Engineer: The target is a bacterial cupin domain-containing protein, with this sequence: MKMTTTVKNAALDGSDFAPGLREYFEYRDTGVKEATGGMYAAHVIRAVAGKEVEPLWHTHTVGFQLFFVLQGWVEFEYEDIGVVRLEKGGSAFQPPNVRHRELRHSDDLEVLEIVSPAAFATSIVEEK

The starting minibinder is: SEEEREQIRRQLEQARQILAALEEAYDNYEEQGALSPELKQIFEEAYAEFQEHARELEEALAS

Here is the predicted structure of the unmutated complex.
């Protein structure tokens, strides 16, 4: 497969966000998954106001995963480094299979997520 | 039950789309010579997870 240059601008009214599998986030596609045949995905995740995440420990069997905060803030907890808060301009690289959870986030959170491959396994692990 | 079957059908379609996407991504990584042993394991684990999920959904529809 040959990759081609792909450009997408954001809709000014936010109409290009779609619900994900979870009620507390919506996703805006950037076209990277299609352009790379699934080798990578990149999307903007935004919080749904008034919805809270369930802070379950989990792992991703992923090759690369990066979060970059575009707006608002998010608090993650990592087994190895503890609780961290990311604000606008902050980033987190999550290595394969790191145990982590999201504790909370602002109602106005927007985050860029870049992953490779575009689909990967996720496992919920018990905290207790 | 009819609503449950529609939900299951939708979930099964999603699982099948993910399996196809995993196959495509695997082939693209292999074509570029970038399919490391670690990445092979990542694809194998993801494929097994969604294949089992699809199998469970197919069984639910057959009942």
């Amino acid at each position: 497969m040959k990759m081609t240059t792909t450009v997408k601008n954001a809709a000014l009214d936010g109409s290009d966000f779609a619900p994900g599998l979870r009620e507390y986030f919506e996703y805006r596609d950037t076209g990277v998954k299609e352009a790379t045949g699934g080798m990578y995905a990149a999307h903007v995740i935004r919080a749904v106001a008034g919805k809270e995440v369930e802070p379950l420990w989990h792992t991703h069997t992923v090759g690369f995963q990066l979060f970059f905060v575009l707006q608002g803030w998010v608090e993650f907890e990592y087994e190895d480094i503890g609780v961290v808060r990311l604000e606008k301009g902050g980033s987190a690289f999550q290595p394969p299979n790191v145990r982590h959870r999201e504790l909370r986030h602002s109602d106005d959170l927007e985050v860029l997520e870049i992953v490779s491959p575009a689909a990967f396994a996720t496992s919920i692990v018990e905290e207790k | 039950s009819e609503e449950e079957r529609e939900q299951i059908r939708r979930q099964l379609e999603q699982a099948r789309q993910i399996l196809a996407a995993l196959e495509e991504a695997y082939d693209n990584y292999e074509e570029q010579g970038a399919l490391s042993p670690e990445l092979k394991q990542i694809f194998e684990e993801a494929y097994a997870e969604f294949q089992e999920h699809a199998r469970e959904l197919e069984e639910a529809l057959a009942s």

Analyst: All structures and binding outcomes here are computed, not measured.

Engineer: Is the binder variant p.Ala46Gln/p.Glu49Gln predicted to bind more poorly than the starting design?

Analyst: Yes, more poorly, so the start remains the parent. In its second helix, Ala46 rests against the target's Phe120 and Glu49 against Ala121. The candidate cannot be placed reliably. Crowding at 46 or lost charge at 49 could be responsible.

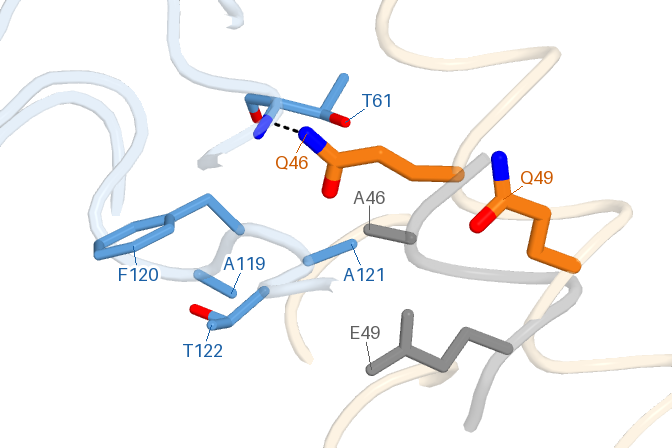
Mutations p.Ala46Gln/p.Glu49Gln near the target's Phe120 and Ala121, with old side chains gray, new ones orange and target residues blue. Only one of the repeated predictions is pictured each time, with dashes for its possible hydrogen bonds; some don't hold up in repeat predictions, and the text doesn't count them.

Engineer: Can p.Ile42Thr be regarded as beneficial?

Analyst: No, it is predicted to be detrimental and is dropped. Ile42, in the second helix, nestles against the target's Thr61, Val62 and Pro117. With threonine, no dependable binding arrangement emerges, perhaps because a smaller, polar side chain covers this largely nonpolar patch poorly.

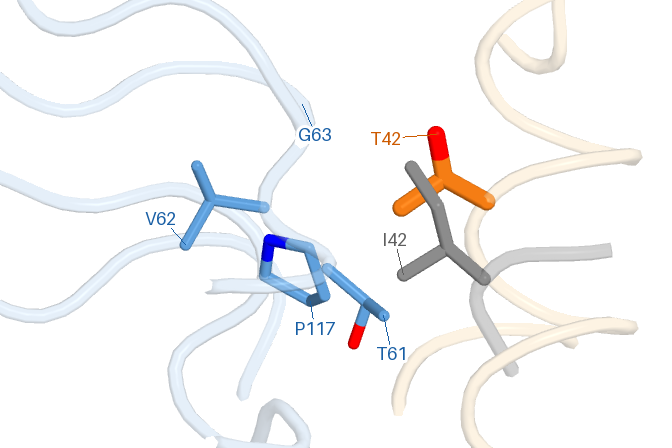
Mutation p.Ile42Thr beside the target's Thr61, Val62, Gly63 and Pro117.

Engineer: How does p.Ile18Thr/p.Ala46Ser alter the interaction?

Analyst: The predicted interaction is enhanced, and this becomes the parent. Position 18, in the first helix, only grazes the target's Ala119 before and after. Ser46 keeps the Phe120 contact and adds hydrogen bonds to the target backbone at Thr61 and Ala121. Meanwhile, binder Ile42 shifts from Pro117 to Pro96, Phe50 meets Ala121, and Glu45 eases away from Thr61. The serine's bonds are a plausible cause, but neither mutation appears alone.

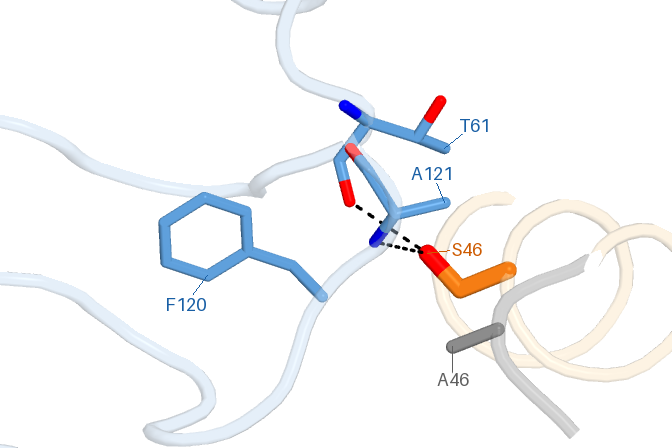
Mutation p.Ala46Ser with the target's Thr61, Phe120 and Ala121.

Engineer: Briefly, p.Gln14His and binding?

Analyst: No appreciable effect is predicted, so the parent stands. Gln14, in the first helix, has no consistent partner. Histidine reaches the target's Leu21, but that contact seems to add little.

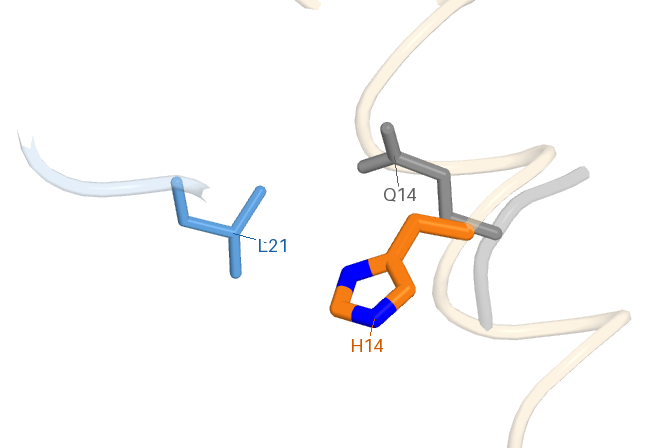
Mutation p.Gln14His near the target's Leu21.

Engineer: Is p.Gln32Glu expected to be a poorer binder than the parent?

Analyst: Yes, a poorer one, and it is set aside. Gln32, in the first helix, lies against the target's Met39 and hydrogen bonds to the Met1 backbone. Glutamate keeps only the Met39 contact. A negative charge may be unwelcome beside this nonpolar side chain and the binder's own Glu31.

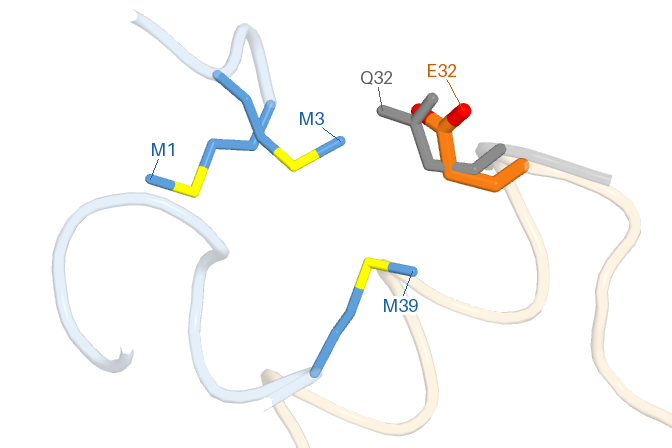
Mutation p.Gln32Glu with the target's Met1, Met3 and Met39.

Engineer: Does p.Tyr29Trp benefit engagement of the target?

Analyst: No, it is computed to be detrimental, so tyrosine stays. Tyr29, in the first helix, leans on the target's Met39 and hydrogen bonds to its backbone and to Ser116. Tryptophan retains both Met39 interactions, loses the Ser116 bond and reaches Tyr40. Its larger ring system may fit awkwardly.

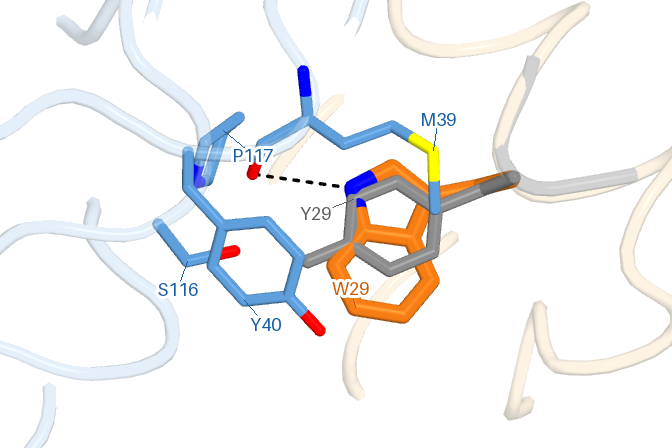
Mutation p.Tyr29Trp among the target's Met39, Tyr40, Ser116 and Pro117.

Engineer: What does p.Glu45Met do to the interaction?

Analyst: It leaves the predicted interaction essentially unaltered and is not kept. Glu45, in the second helix, just brushes the target's Thr61 and Asn97. Methionine settles against Thr61, apparently too peripherally to matter.

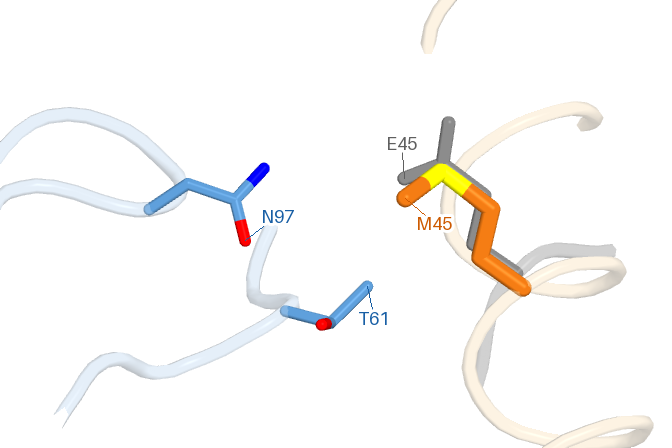
Mutation p.Glu45Met near the target's Thr61 and Asn97.

Engineer: In short, p.Gln32Leu and binding?

Analyst: No real effect is expected, and glutamine stays. Leucine holds the target's Met39 but gives up the Met1 hydrogen bond. Either that bond is dispensable or nonpolar contact compensates, which suggests glutamate's charge was its problem.

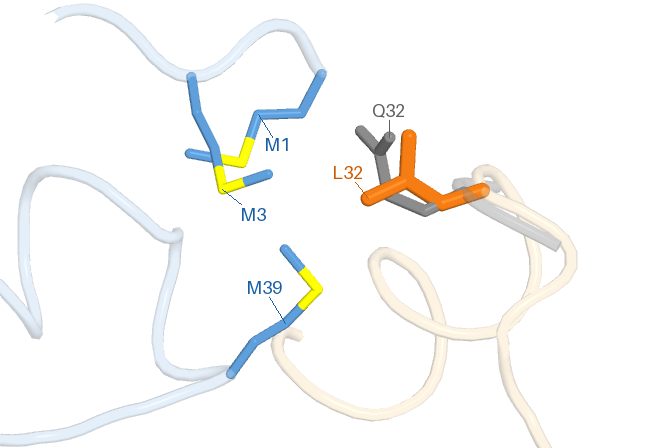
Mutation p.Gln32Leu with the target's Met1, Met3 and Met39.

Engineer: Does p.Tyr29Leu make a poorer binder?

Analyst: Yes, a far poorer one in the predictions, and it is discarded. Tyrosine engages the target's Met39 and Ser116, whereas the leucine candidate finds no credible placement. A shorter, branched side chain probably cannot replace a flat aromatic face against methionine.

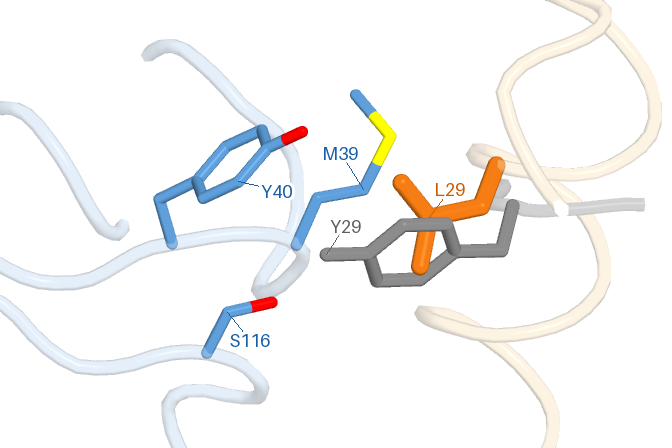
Mutation p.Tyr29Leu near the target's Met39, Tyr40 and Ser116.

Engineer: Can p.Leu39Ile/p.Glu45Arg be considered beneficial?

Analyst: No, the pair is predicted to be inconsequential, so the parent holds. In the binder's second helix, position 39 swaps a faint touch on the target's Pro117 for one on Gly63, and Arg45 lies against Thr61. Binder Gln32 gains Met3, Ile42 moves from Pro96 to Pro117, and Ser46 loses its Thr61 bond. These shifts may cancel out.

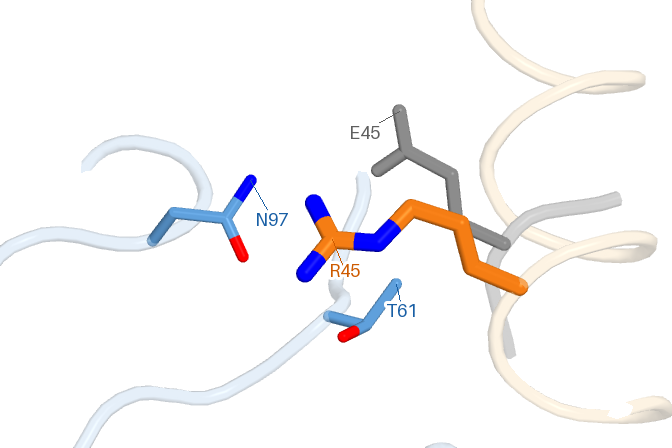
Mutation p.Glu45Arg near the target's Thr61 and Asn97.

Engineer: How does p.Ala25Gly/p.Ile42Glu change the interaction?

Analyst: The modelled interaction is greatly diminished, and the pair is rejected. Ala25, in the first helix, sits against the target's Gly38, while Ile42 covers Thr61, Val62, Gly63 and Pro96. The candidate has no trustworthy bound arrangement. Glycine removes a methyl group and can loosen a helix, while glutamate puts charge on a largely nonpolar patch. Either could do the damage.

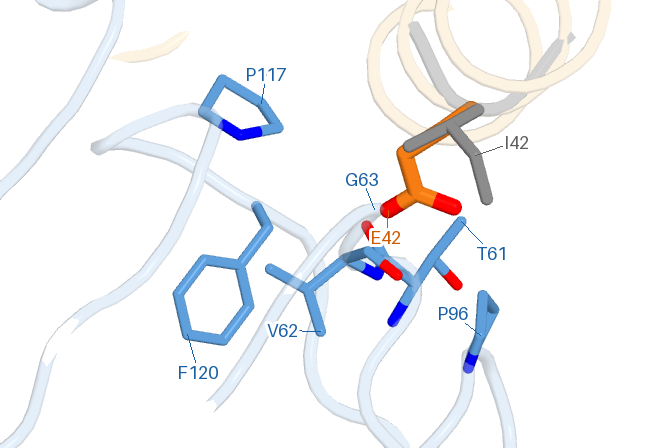
Mutation p.Ile42Glu, laid onto the parent's pose, near the target's Thr61, Val62, Gly63 and Pro96.

Engineer: Briefly, p.Tyr29Phe and binding?

Analyst: It improves predicted binding and becomes the parent. Phenylalanine gives up the hydrogen bonds to the target's Met39 and Ser116, yet lies against both Met39 and Tyr40. Given the tryptophan and leucine results, an aromatic ring of this size seems to matter more than those bonds.

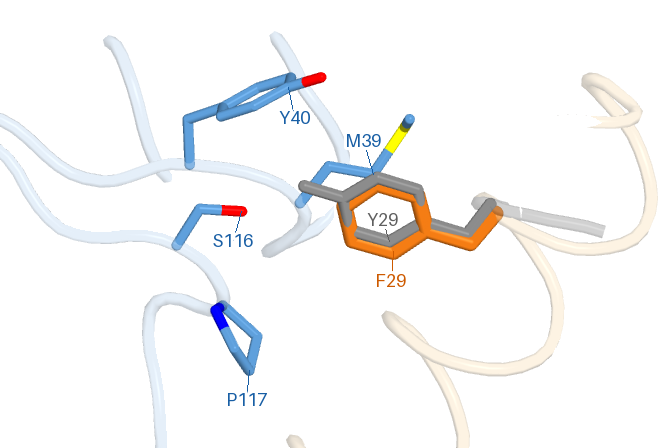
Mutation p.Tyr29Phe among the target's Met39, Tyr40, Ser116 and Pro117.

Engineer: Is p.Gln32Ile a poorer binder than this parent?

Analyst: No, it is predicted to be equivalent, and is not adopted. Like leucine, it keeps the target's Met39 and loses the Met1 bond. Binder Ile42 picks up Gly63 and Glu49 bonds to Ser123, without net gain.

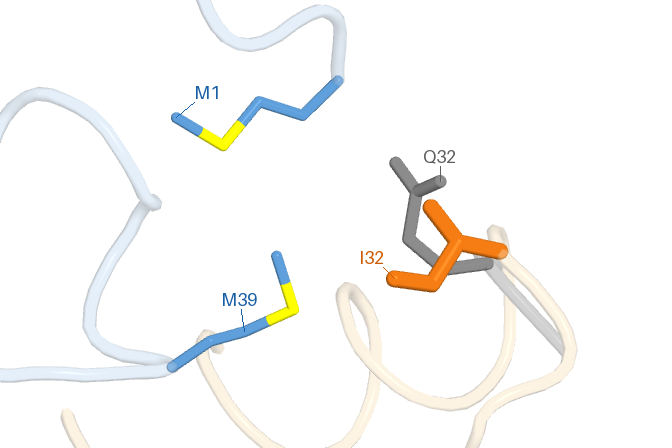
Mutation p.Gln32Ile beside the target's Met1 and Met39.

Engineer: Is p.Gln7Arg beneficial for engagement?

Analyst: No, it is computed to be inconsequential, so the parent stays. Neither side chain at this early position in the first helix makes lasting contact with the target.

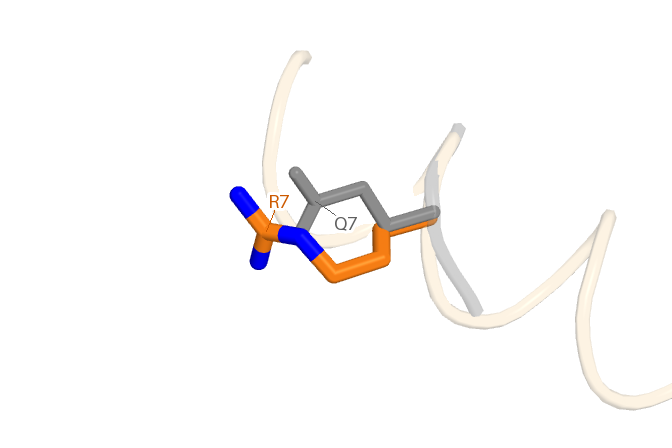
Mutation p.Gln7Arg, with no target residue close enough to draw.

Engineer: How does p.Phe50Glu affect the interaction?

Analyst: The predicted interaction is enhanced, giving a new parent. Phe50, in the second helix, presses against the target's Ala121, while glutamate only skims Phe120, Ala121 and Thr122. Elsewhere, binder Gln14 gains Leu21, Thr18 gains Phe120 and Ile42 gains Gly63. Glutamate's own contacts do not explain the result, but removing the bulky ring may let the helices seat better.

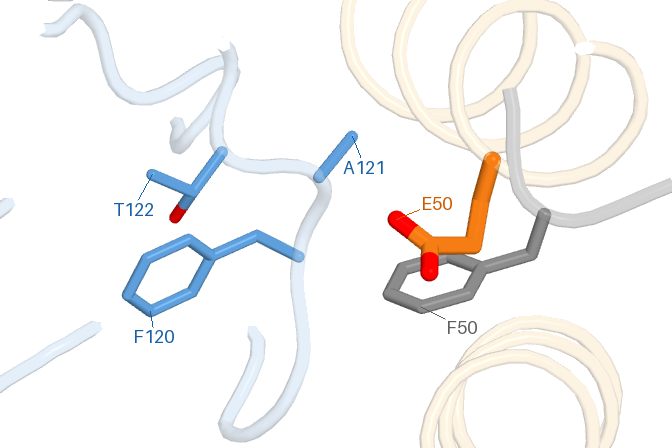
Mutation p.Phe50Glu near the target's Phe120, Ala121 and Thr122.

Engineer: On this parent, p.Gln14His and binding?

Analyst: No notable effect is predicted, and it is left out. Gln14 now touches the target's Leu21 already, and histidine simply does the same.

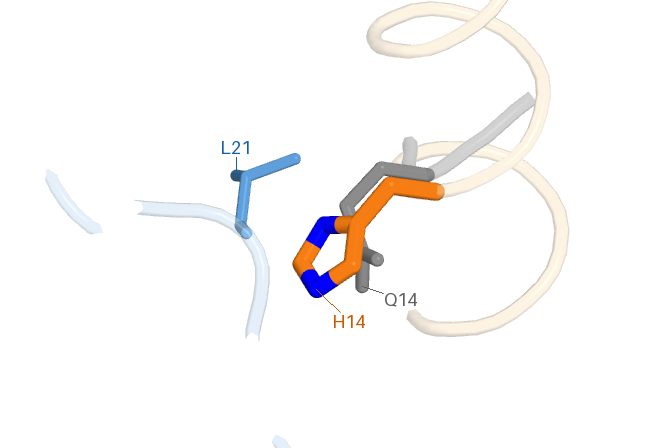
Mutation p.Gln14His beside the target's Leu21.

Engineer: Is p.Asn28Gln a poorer binder than the parent?

Analyst: Yes, it is predicted to be far poorer, so asparagine stays. Asn28, in the first helix, contacts the target's Met1 and Met39 and hydrogen bonds to the Gly37 backbone. Glutamine still touches Gly37 and Met39 but bonds to the Met1 backbone instead, and binder Thr18 loses Phe120. The extra methylene probably carries the amide past its partner and nudges the helix.

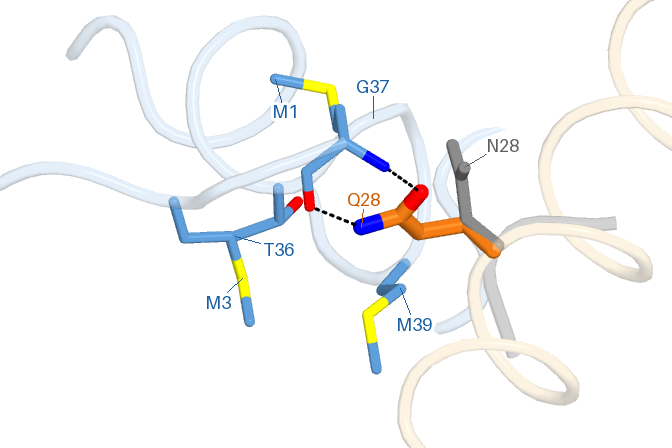
Mutation p.Asn28Gln near the target's Met1, Gly37 and Met39.

Engineer: Can p.Glu31Ile/p.Glu49Asp be regarded as beneficial?

Analyst: No, it is predicted to be highly detrimental and is dropped. Glu31, in the first helix, hydrogen bonds to the target's Met1 backbone, while Glu49 bonds to Thr61 and touches Ala121. The candidate cannot be positioned with confidence. Isoleucine's side chain cannot hydrogen bond and aspartate may fall short, but their effects cannot be separated.

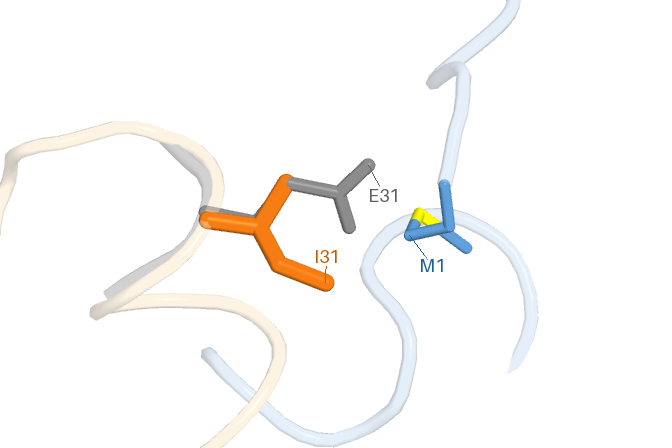
Mutation p.Glu31Ile, laid onto the parent's pose, near the target's Met1.

Engineer: Which design is best overall?

Analyst: The one carrying p.Ile18Thr/p.Tyr29Phe/p.Ala46Ser/p.Phe50Glu. It is predicted to bind far better than the start, with a confidently modelled interface: SEEEREQIRRQLEQARQTLAALEEAYDNFEEQGALSPELKQIFEESYAEEQEHARELEEALAS

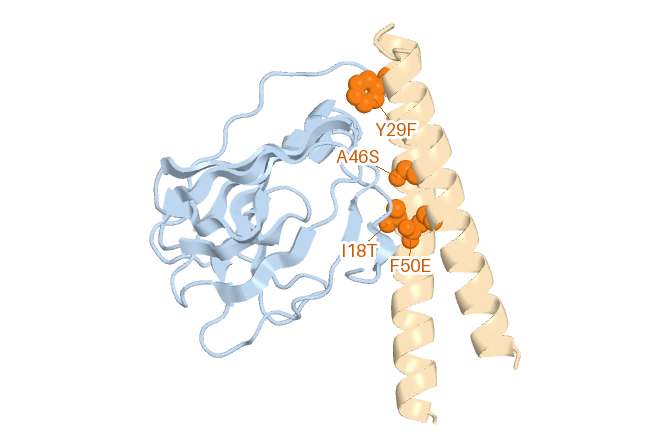
The final complex, with the target pale blue, the binder pale orange and side chains that differ from the start as orange spheres.

Engineer: What does this target want from a binder?

Analyst: The predictions favor two helices fitted closely against its loops. On the first, they favor phenylalanine at 29 against the target's Met39 and Tyr40, and asparagine at 28 for the Gly37 backbone, with Ala25 retained against Gly38. On the second, they favor nonpolar isoleucine at 42 over Thr61, Val62, Gly63 and Pro96, and glutamate over phenylalanine at 50. A small hydroxyl at 46 for the Thr61 and Ala121 backbone, Thr18 against Phe120, and glutamates at 31 and 49 look worth keeping, though the evidence comes from paired mutations.

Binder positions 7, 14 and 45 tolerate the changes tried, and 32 accepts glutamine, leucine or isoleucine. The predictions disfavor negative charge at 32, polar replacements at 42, a longer amide at 28, and leucine or tryptophan at 29.